Target, a GrpB family protein from Alphaproteobacteria: MSGDRAQLGGVRIAAPDARWAGLFDAERRRLTVLGVFLELEHFGSTAVPGLAAKPVIDILACAPRLADLDAVEPALAALGYRRLDVGFQRRRFYRNDDVGGGAAANLHVVTADRWADKSERLFRDWLIAHPGAAREYADLKDSLARRHAEDMEAYTAAKSAFIQGIVNQARAAQGWPPQTDWSE

Starting design, a 65-residue minibinder: SAEEKFRRILREKGYSPEEIQHKINVFRIFRTFMPDAGFSDEELMELTLKMAPMSPERLAFTLAT

In silico complex, binder last:
Amino acid sequence: MSGDRAQLGGVRIAAPDARWAGLFDAERRRLTVLGVFLELEHFGSTAVPGLAAKPVIDILACAPRLADLDAVEPALAALGYRRLDVGFQRRRFYRNDDVGGGAAANLHVVTADRWADKSERLFRDWLIAHPGAAREYADLKDSLARRHAEDMEAYTAAKSAFIQGIVNQARAAQGWPPQTDWSE
Amino acid sequence: SAEEKFRRILREKGYSPEEIQHKINVFRIFRTFMPDAGFSDEELMELTLKMAPMSPERLAFTLAT
């Protein structure tokens, strides 16, 4: 069984890999030593068991204030996490290009006050709890990955719409209004 | 750099400074969250110009998942 499906349009998805959870656990332990994070969680497709994904370990963390990261950024850099400015308004973002196993890691740090209803956590948890939704999402990604590069806009829009639908289902199950603000 | 080239292209097209920074942020998101997908920087610039407006956070989440 190949680790990659036939690639069209430049989108690359690897077969599910049980090692991703172990890579996350290793990074969580390294990051925990810095003493600034209140929570460190695995998210994104590599956090959903059995889901094909790009080999990227997405990490969601919270801290009491984003400014608390200023003192630990040299230590983050020593661990391989380079701060990147990609225009986020309410989070800090760090990239580690090599955490082993052919994987990179993305570290997103938010404040704790926005933790309980974070869309990344709701989406992950819903797919873990609802294998049918996870399969539907995997089929959607597989069908879109067979497209040319010129279809990447449609690919991104279709994924975003699916994600919005799942997040709003998860929110409704908690009695929360649907999310329409993605500025965080 | 590719980013400096893209800024020149955007200025030549008449975008405001705020619009330019937004498109640069989207370009950075694509380069960061779509590693080695076979797209050249020029192709990512074209994709950035085609994309409907989306916050950097939503785009990054969409690409991460």
């Amino acid at each position: 069984m190949s680790g990659d499906r036939a690639q069209l349009g430049g989108v690359r998805i690897a077969a599910p890999d049980a090692r991703w959870a172990g890579l996350f656990d290793a990074e969580r332990r390294r990051l925990t030593v810095l003493g600034v994070f209140l929570e460190l969680e695995h998210f994104g497709s590599t956090a959903v068991p059995g889901l094909a994904a790009k080999p990227v370990i997405d990490i969601l963390a919270c801290a009491p204030r984003l400014a608390d990261l200023d003192a630990v950024e040299p230590a983050l850099a020593a661990l391989g996490y380079r701060r990147l400015d990609v225009g986020f308004q309410r989070r800090r973002f760090y990239r580690n290009d090599d955490v082993g196993g052919g994987a990179a890691a993305n570290l997103h740090v938010v404040t704790a006050d926005r933790w309980a209803d974070k869309s990344e956590r709701l989406f992950r948890d819903w797919l873990i709890a609802h294998p049918g939704a996870a399969r539907e999402y995997a089929d959607l990604k597989d069908s879109l990955a067979r497209r040319h590069a010129e279809d990447m806009e449609a690919y991104t829009a279709a994924k975003s719409a699916f994600i919005q639908g799942i997040v709003n289902q998860a929110r409704a199950a908690q009695g929360w209004p649907p999310q329409t603000d993605w500025s965080e | 750099s590719a980013e400096e080239k893209f800024r020149r292209i955007l200025r030549e097209k008449g975008y405001s400074p705020e619009e330019i920074q937004h498109k640069i942020n989207v370009f950075r998101i694509f380069r960061t969250f779509m590693p080695d997908a076979g797209f050249s920087d020029e192709e990512l610039m074209e994709l950035t110009l085609k994309m409907a407006p989306m916050s950097p956070e939503r785009l990054a989440f969409t690409l991460a998942t």

The binder met the target mainly through helices 2 and 4. Helix 2 lay against the target's D85–F88 loop and strand residues F93, R95 and H108. Helix 4 and the binder's last residue reached target F88, W182 and a helical surface including F123, Y137 and T156–Q164, while helix 3 and nearby loops covered target M152 and E153.

All structures, and all judgments of whether a swap strengthened, weakened or preserved binding, came from computation rather than measurement. Each trial was compared with the parent sequence, the best design up to that point, which was replaced only when a variant came out ahead.

## Trial 1: T65S

T65S was predicted to be neutral. The binder's terminal threonine had packed against target F123, Y137 and I163, with backbone hydrogen bonds to S45, Y137 and K141. Serine, a methyl group smaller, kept the Y137 packing and the bonds to S45 and K141, suggesting that the rest was dispensable.

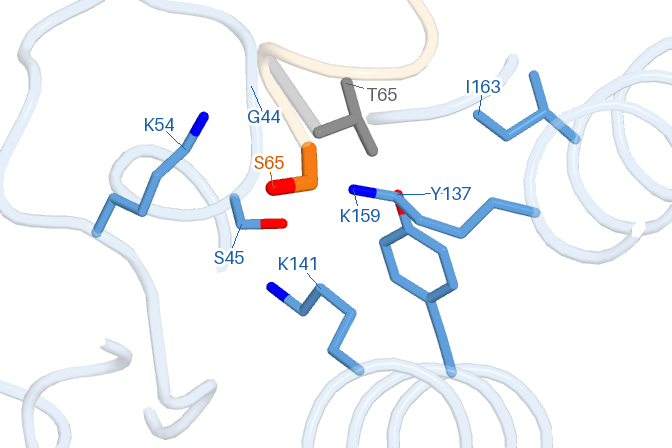
T65S near target S45, Y137 and K141, with the old side chain gray, the new one orange and target residues blue. Only one of the repeated predictions is pictured each time, with dashes for its possible hydrogen bonds; some don't hold up in repeat predictions, and the text doesn't count them.

## Trial 2: F33P + L63T

F33P + L63T came out far behind in the prediction. In helix 2, F33 had packed against target F93 and H108; proline instead met D97 and A104 in a shifted pose. Binder F33 and L63 both lost their backbone hydrogen bonds to target K54. Proline removes the aromatic ring and tends to disrupt helices, a plausible cause, although the swaps were not tested separately.

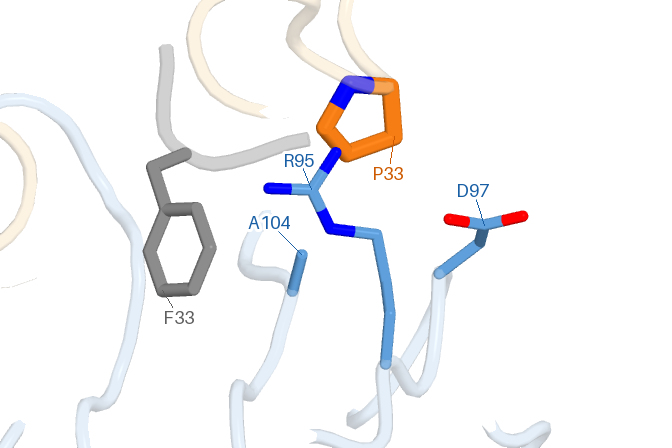
F33P near target R95, D97 and A104, with the old binder laid onto the new pose.

## Trial 3: T65W

Predicted binding was essentially unchanged by T65W. Tryptophan preserved the threonine's contacts and added packing against target F43, G44, S45 and R124. Elsewhere, binder R58 lost its hydrogen bond to target S160, and binder E57 came near the like-charged target E184. These changes may have offset the added packing, or the terminal side chain may simply have mattered little.

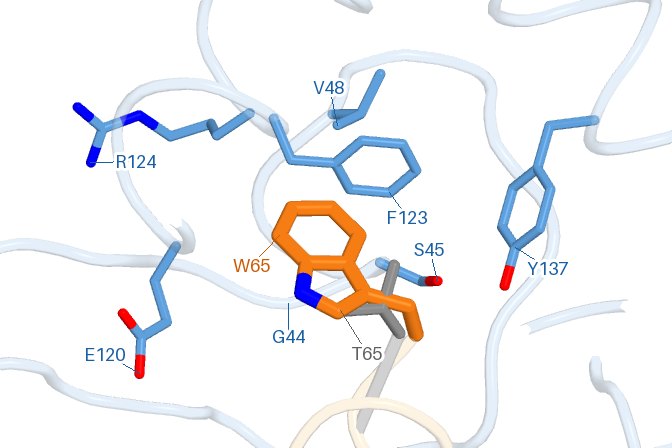
T65W among target G44, S45, F123, R124 and Y137.

## Trial 4: E57R + T62R

E57R + T62R was predicted to be strongly deleterious. In helix 4, E57 had lain against target F88, S183 and E184 and hydrogen-bonded to the Q89 backbone, while T62 had packed among T156, K159, S160 and I163. The variant could not be placed reliably on the target. Positive charge near target R91 or K159 may have been unfavorable, but neither arginine could be singled out.

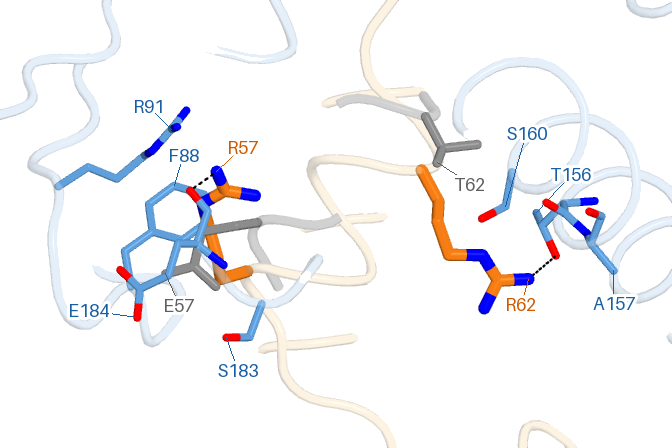
E57R + T62R with target F88, R91, T156, S160 and E184.

## Trial 5: I29E

I29E was expected to hurt binding. The helix 2 isoleucine had packed against target V86 and F88, whereas glutamate reached only V86. A carboxylate probably suited this nonpolar patch poorly, since it would give up contact with water without gaining a charged partner.

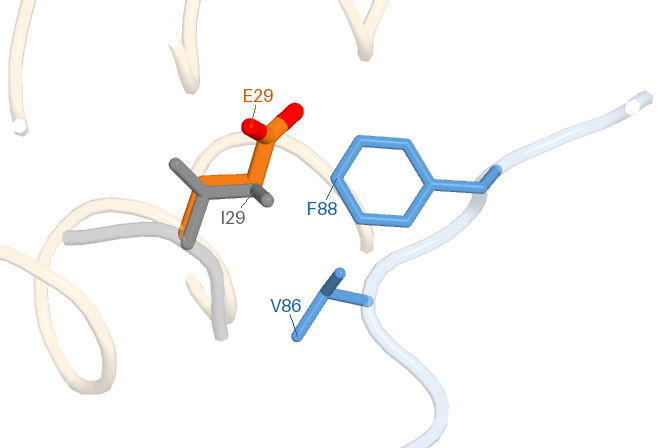
I29E beside target V86 and F88.

## Trial 6: T32I

T32I came out ahead in the prediction and became the parent sequence. The helix 2 threonine had packed against target F93 and hydrogen-bonded through its backbone to R95. Isoleucine kept both interactions and added packing against L84 and R95. Replacing the hydroxyl with a larger hydrocarbon group probably filled this largely nonpolar spot better.

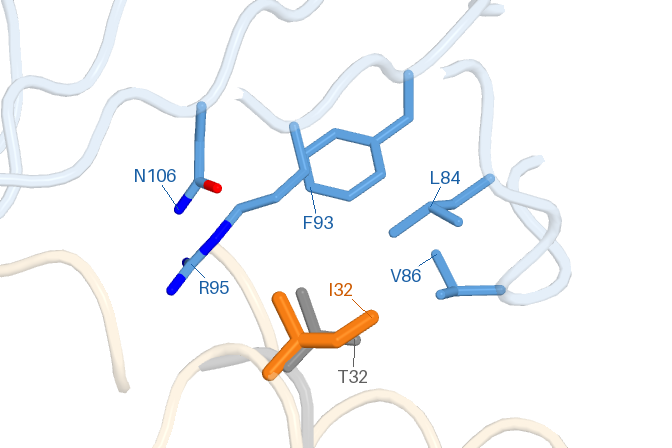
T32I among target L84, V86, F93 and R95.

## Trial 7: N25L + A64K

A large loss of predicted binding followed N25L + A64K. In helix 2, leucine kept the asparagine's packing against target V86 and G87 and added D85. In helix 4, A64 had made a backbone hydrogen bond to target S45; lysine instead packed against F43, formed a salt bridge with D58 and hydrogen-bonded to H108.

Meanwhile, binder I32 lost its packing against target R95, and binder F33 its packing against N106. Accommodating the lysine may have cost more than its polar contacts returned, though N25L could also have contributed.

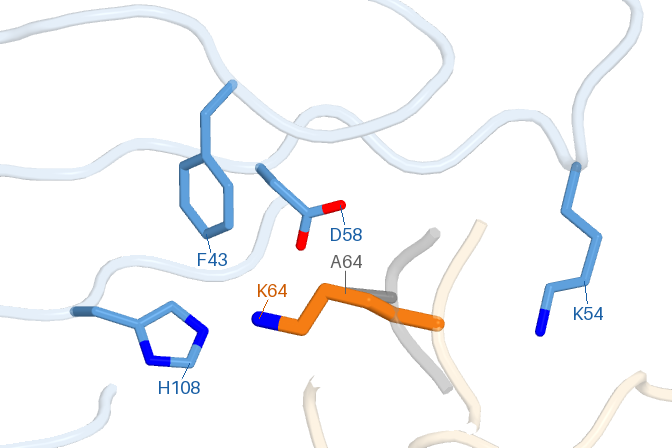
A64K near target F43, K54, D58 and H108.

## Trial 8: F61W

F61W was predicted to be deleterious. In helix 4, F61 had occupied a pocket formed by target S119, E120, F123, I163 and W182. Tryptophan touched all of these and S183, but binder I32 lost its hold on target R95 and binder F33 parted from N106. The larger ring may have disturbed the seating of the whole binder.

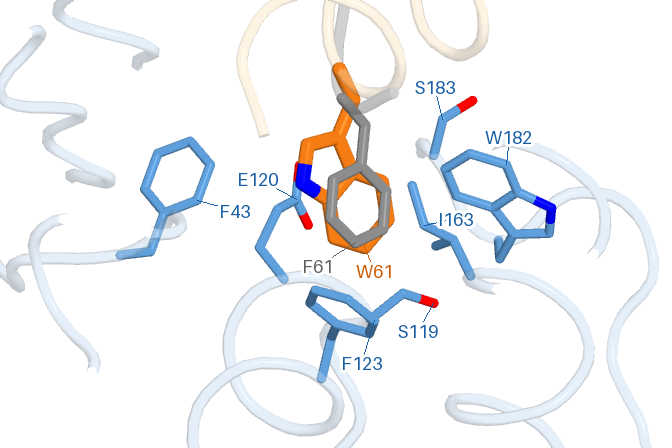
F61W among target S119, E120, F123, I163, W182 and S183.

## Trial 9: F33I + F61H

F33I + F61H fell behind the parent sequence in the prediction. F33 had packed against target F93, N106 and H108, whereas isoleucine only grazed K54, R95 and N106. At position 61, the smaller, more polar histidine kept target S119, E120 and F123 but lost I163 and W182. Both swaps reduced packing, so either could have been responsible.

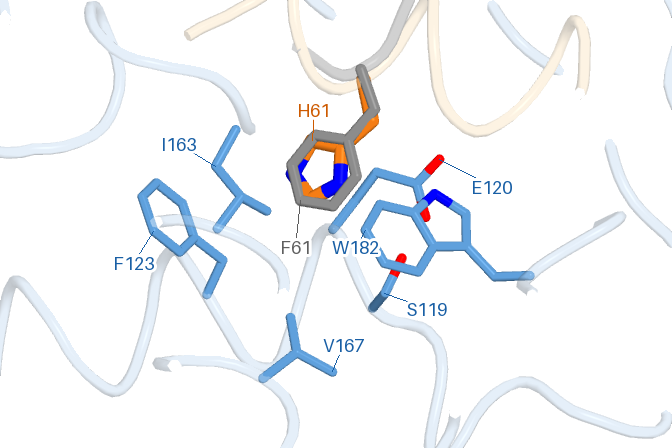
F61H with target S119, E120, F123, I163 and W182.

## Trial 10: L59A

L59A was expected to hurt binding severely. This helix 4 leucine had only brushed target T156, and alanine made no consistent contact, so direct interactions did not explain the size of the loss. Binder I32 also lost its contacts with target R95, and binder S55 its hydrogen bond to W182. Leucine may have supported the binder's own fold, holding the interface helices in place.

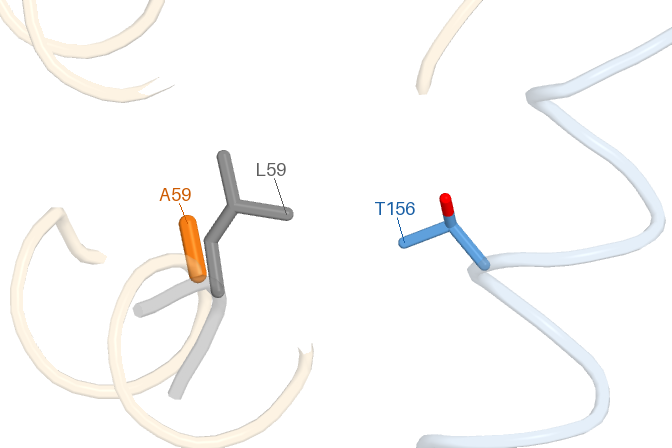
L59A near target T156.

## Trial 11: L47V + K50A

The prediction for L47V + K50A was about level with the parent sequence. In helix 3, L47 had packed against target M152 and E153, and the shorter valine kept only M152. Alanine removed the salt bridge from K50 to target D151 and scarcely reached E153. The lost contacts apparently contributed little, as is common for salt bridges exposed to water.

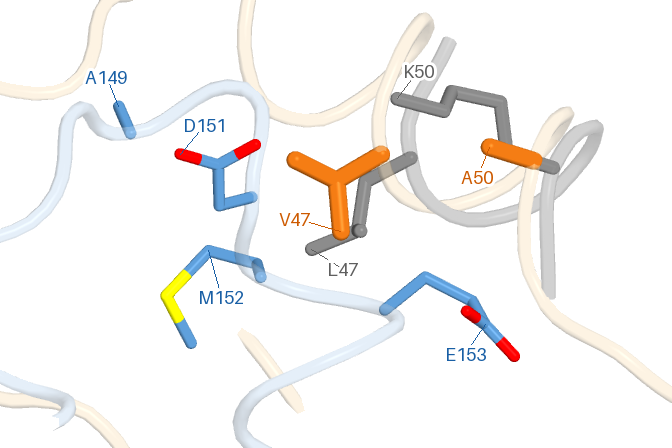
L47V + K50A near target D151, M152 and E153.

## Trial 12: T65V

T65V was expected neither to help nor to hurt. In the current parent sequence, T65 packed against target G44, F123 and I163, with backbone hydrogen bonds to Y137 and K141. The similarly shaped valine kept these and added Y137 packing and a backbone bond to S45. Serine, tryptophan and valine were thus all tolerated, consistent with a terminus held mainly through its backbone.

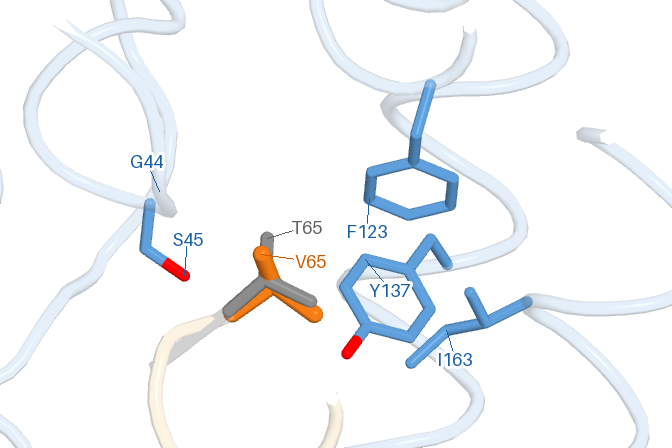
T65V among target G44, S45, F123, Y137 and I163.

## Trial 13: R28H

R28H had no appreciable predicted effect. The helix 2 arginine had hydrogen-bonded to the backbone of target D85, while the shorter histidine made only glancing contact with V86. That hydrogen bond therefore seemed to add little.

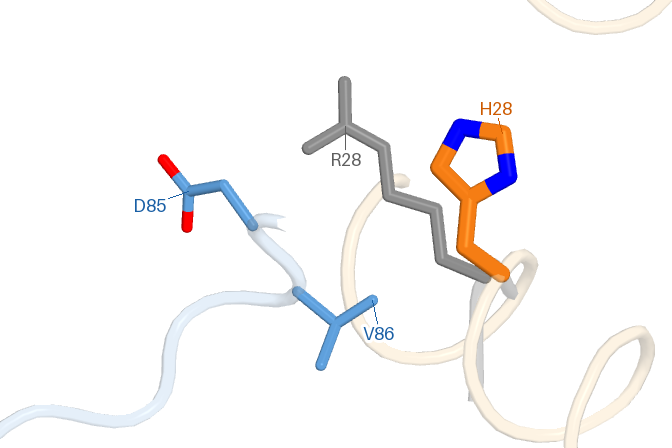
R28H beside target D85 and V86.

## Trial 14: F61Y

F61Y came out behind in the prediction. Tyrosine kept the phenylalanine's packing against target E120, I163 and W182, but lost S119 and F123 and met F43 instead. The added hydroxyl probably forced the ring to sit differently. Together with the tryptophan and histidine variants, this suggested a pocket matched to phenylalanine's size and nonpolar character.

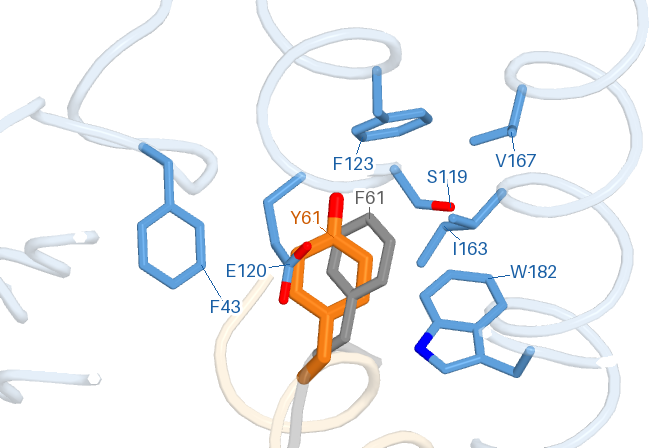
F61Y among target F43, S119, E120, F123, I163 and W182.

## Trial 15: T62M

T62M was predicted to be neutral. Methionine gave up the threonine's packing and hydrogen bond with target S160, but retained packing against T156, K159 and I163 and the backbone bond to K159. The hydroxyl was apparently unnecessary when a flexible nonpolar chain covered much of the same surface.

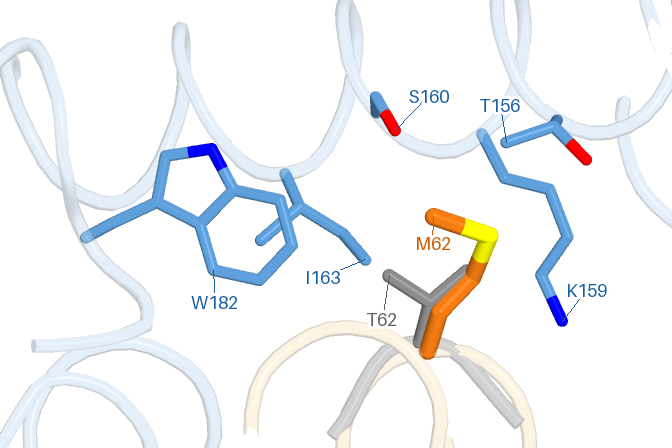
T62M near target T156, K159, S160 and I163.

## Trial 16: A37E + R58M

A37E + R58M was expected to help binding, and both swaps entered the parent sequence. In the loop after helix 2, A37 had made no consistent target contact; glutamate formed a salt bridge with target K54. In helix 4, R58 had hydrogen-bonded to target S160 and Q164 and packed against W182, whereas methionine packed against all of these and I163. Charge pairing, added nonpolar packing or both could have produced the gain.

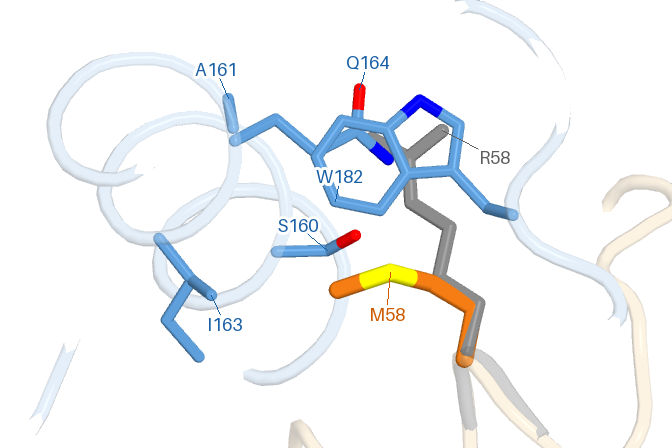
R58M among target S160, I163, Q164 and W182.

## Trial 17: E57L + T62W

E57L + T62W was predicted to be highly deleterious. Leucine lost the glutamate's F88 packing and Q89 hydrogen bond, lying instead against target W182 and E184, with a backbone bond to W182. Tryptophan left target S160 and I163 and reached M152 and Y155. The pose shifted, separating binder I32 from target F93 and binder E37 from K54. Tryptophan may have been too bulky where methionine had fitted, but the loss of E57 was an equally possible cause.

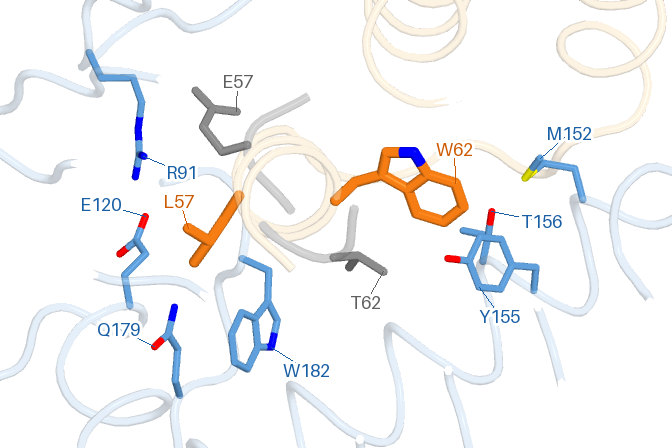
E57L + T62W with target R91, M152, Y155, T156 and W182.

## The resulting design

The best design carried T32I + A37E + R58M. It came out far ahead of the starting design in the prediction, and its interface was modelled with confidence.

Final sequence: SAEEKFRRILREKGYSPEEIQHKINVFRIFRIFMPDEGFSDEELMELTLKMAPMSPEMLAFTLAT

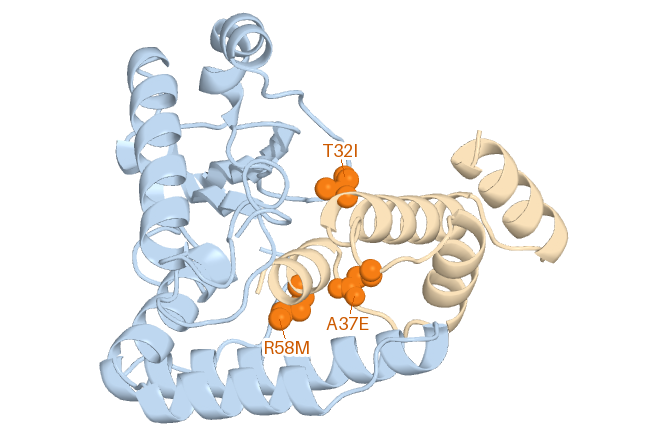
The final complex, with the target pale blue, the binder pale orange and side chains differing from the start as orange spheres.

## What the predictions favored

The predictions favored well-fitted nonpolar side chains on binder helices 2 and 4. In helix 2, isoleucine was preferred to threonine at position 32, against target L84, F93 and R95, and to glutamate at position 29, against V86. In helix 4, phenylalanine at position 61 suited the pocket around target F123 and I163 better than tryptophan or tyrosine. Leucine at position 59 was strongly preferred to alanine despite minimal target contact. Glutamate at position 37, opposite target K54, and methionine at position 58, against I163 and W182, were favored as a pair.

Evidence from combined swaps also supported keeping binder N25, F33, E57, L63 and A64, without establishing their separate contributions. Position 62 accepted threonine or methionine, and positions 28, 47, 50 and 65 tolerated the swaps tried. The predictions argued against charge on the V86–F88 patch, a larger or more polar ring at position 61 and, less certainly, proline at position 33, arginine or tryptophan at position 62 and lysine at position 64. Added contacts offered no predicted benefit when they came with the loss of helix 2's packing against target F93 or R95.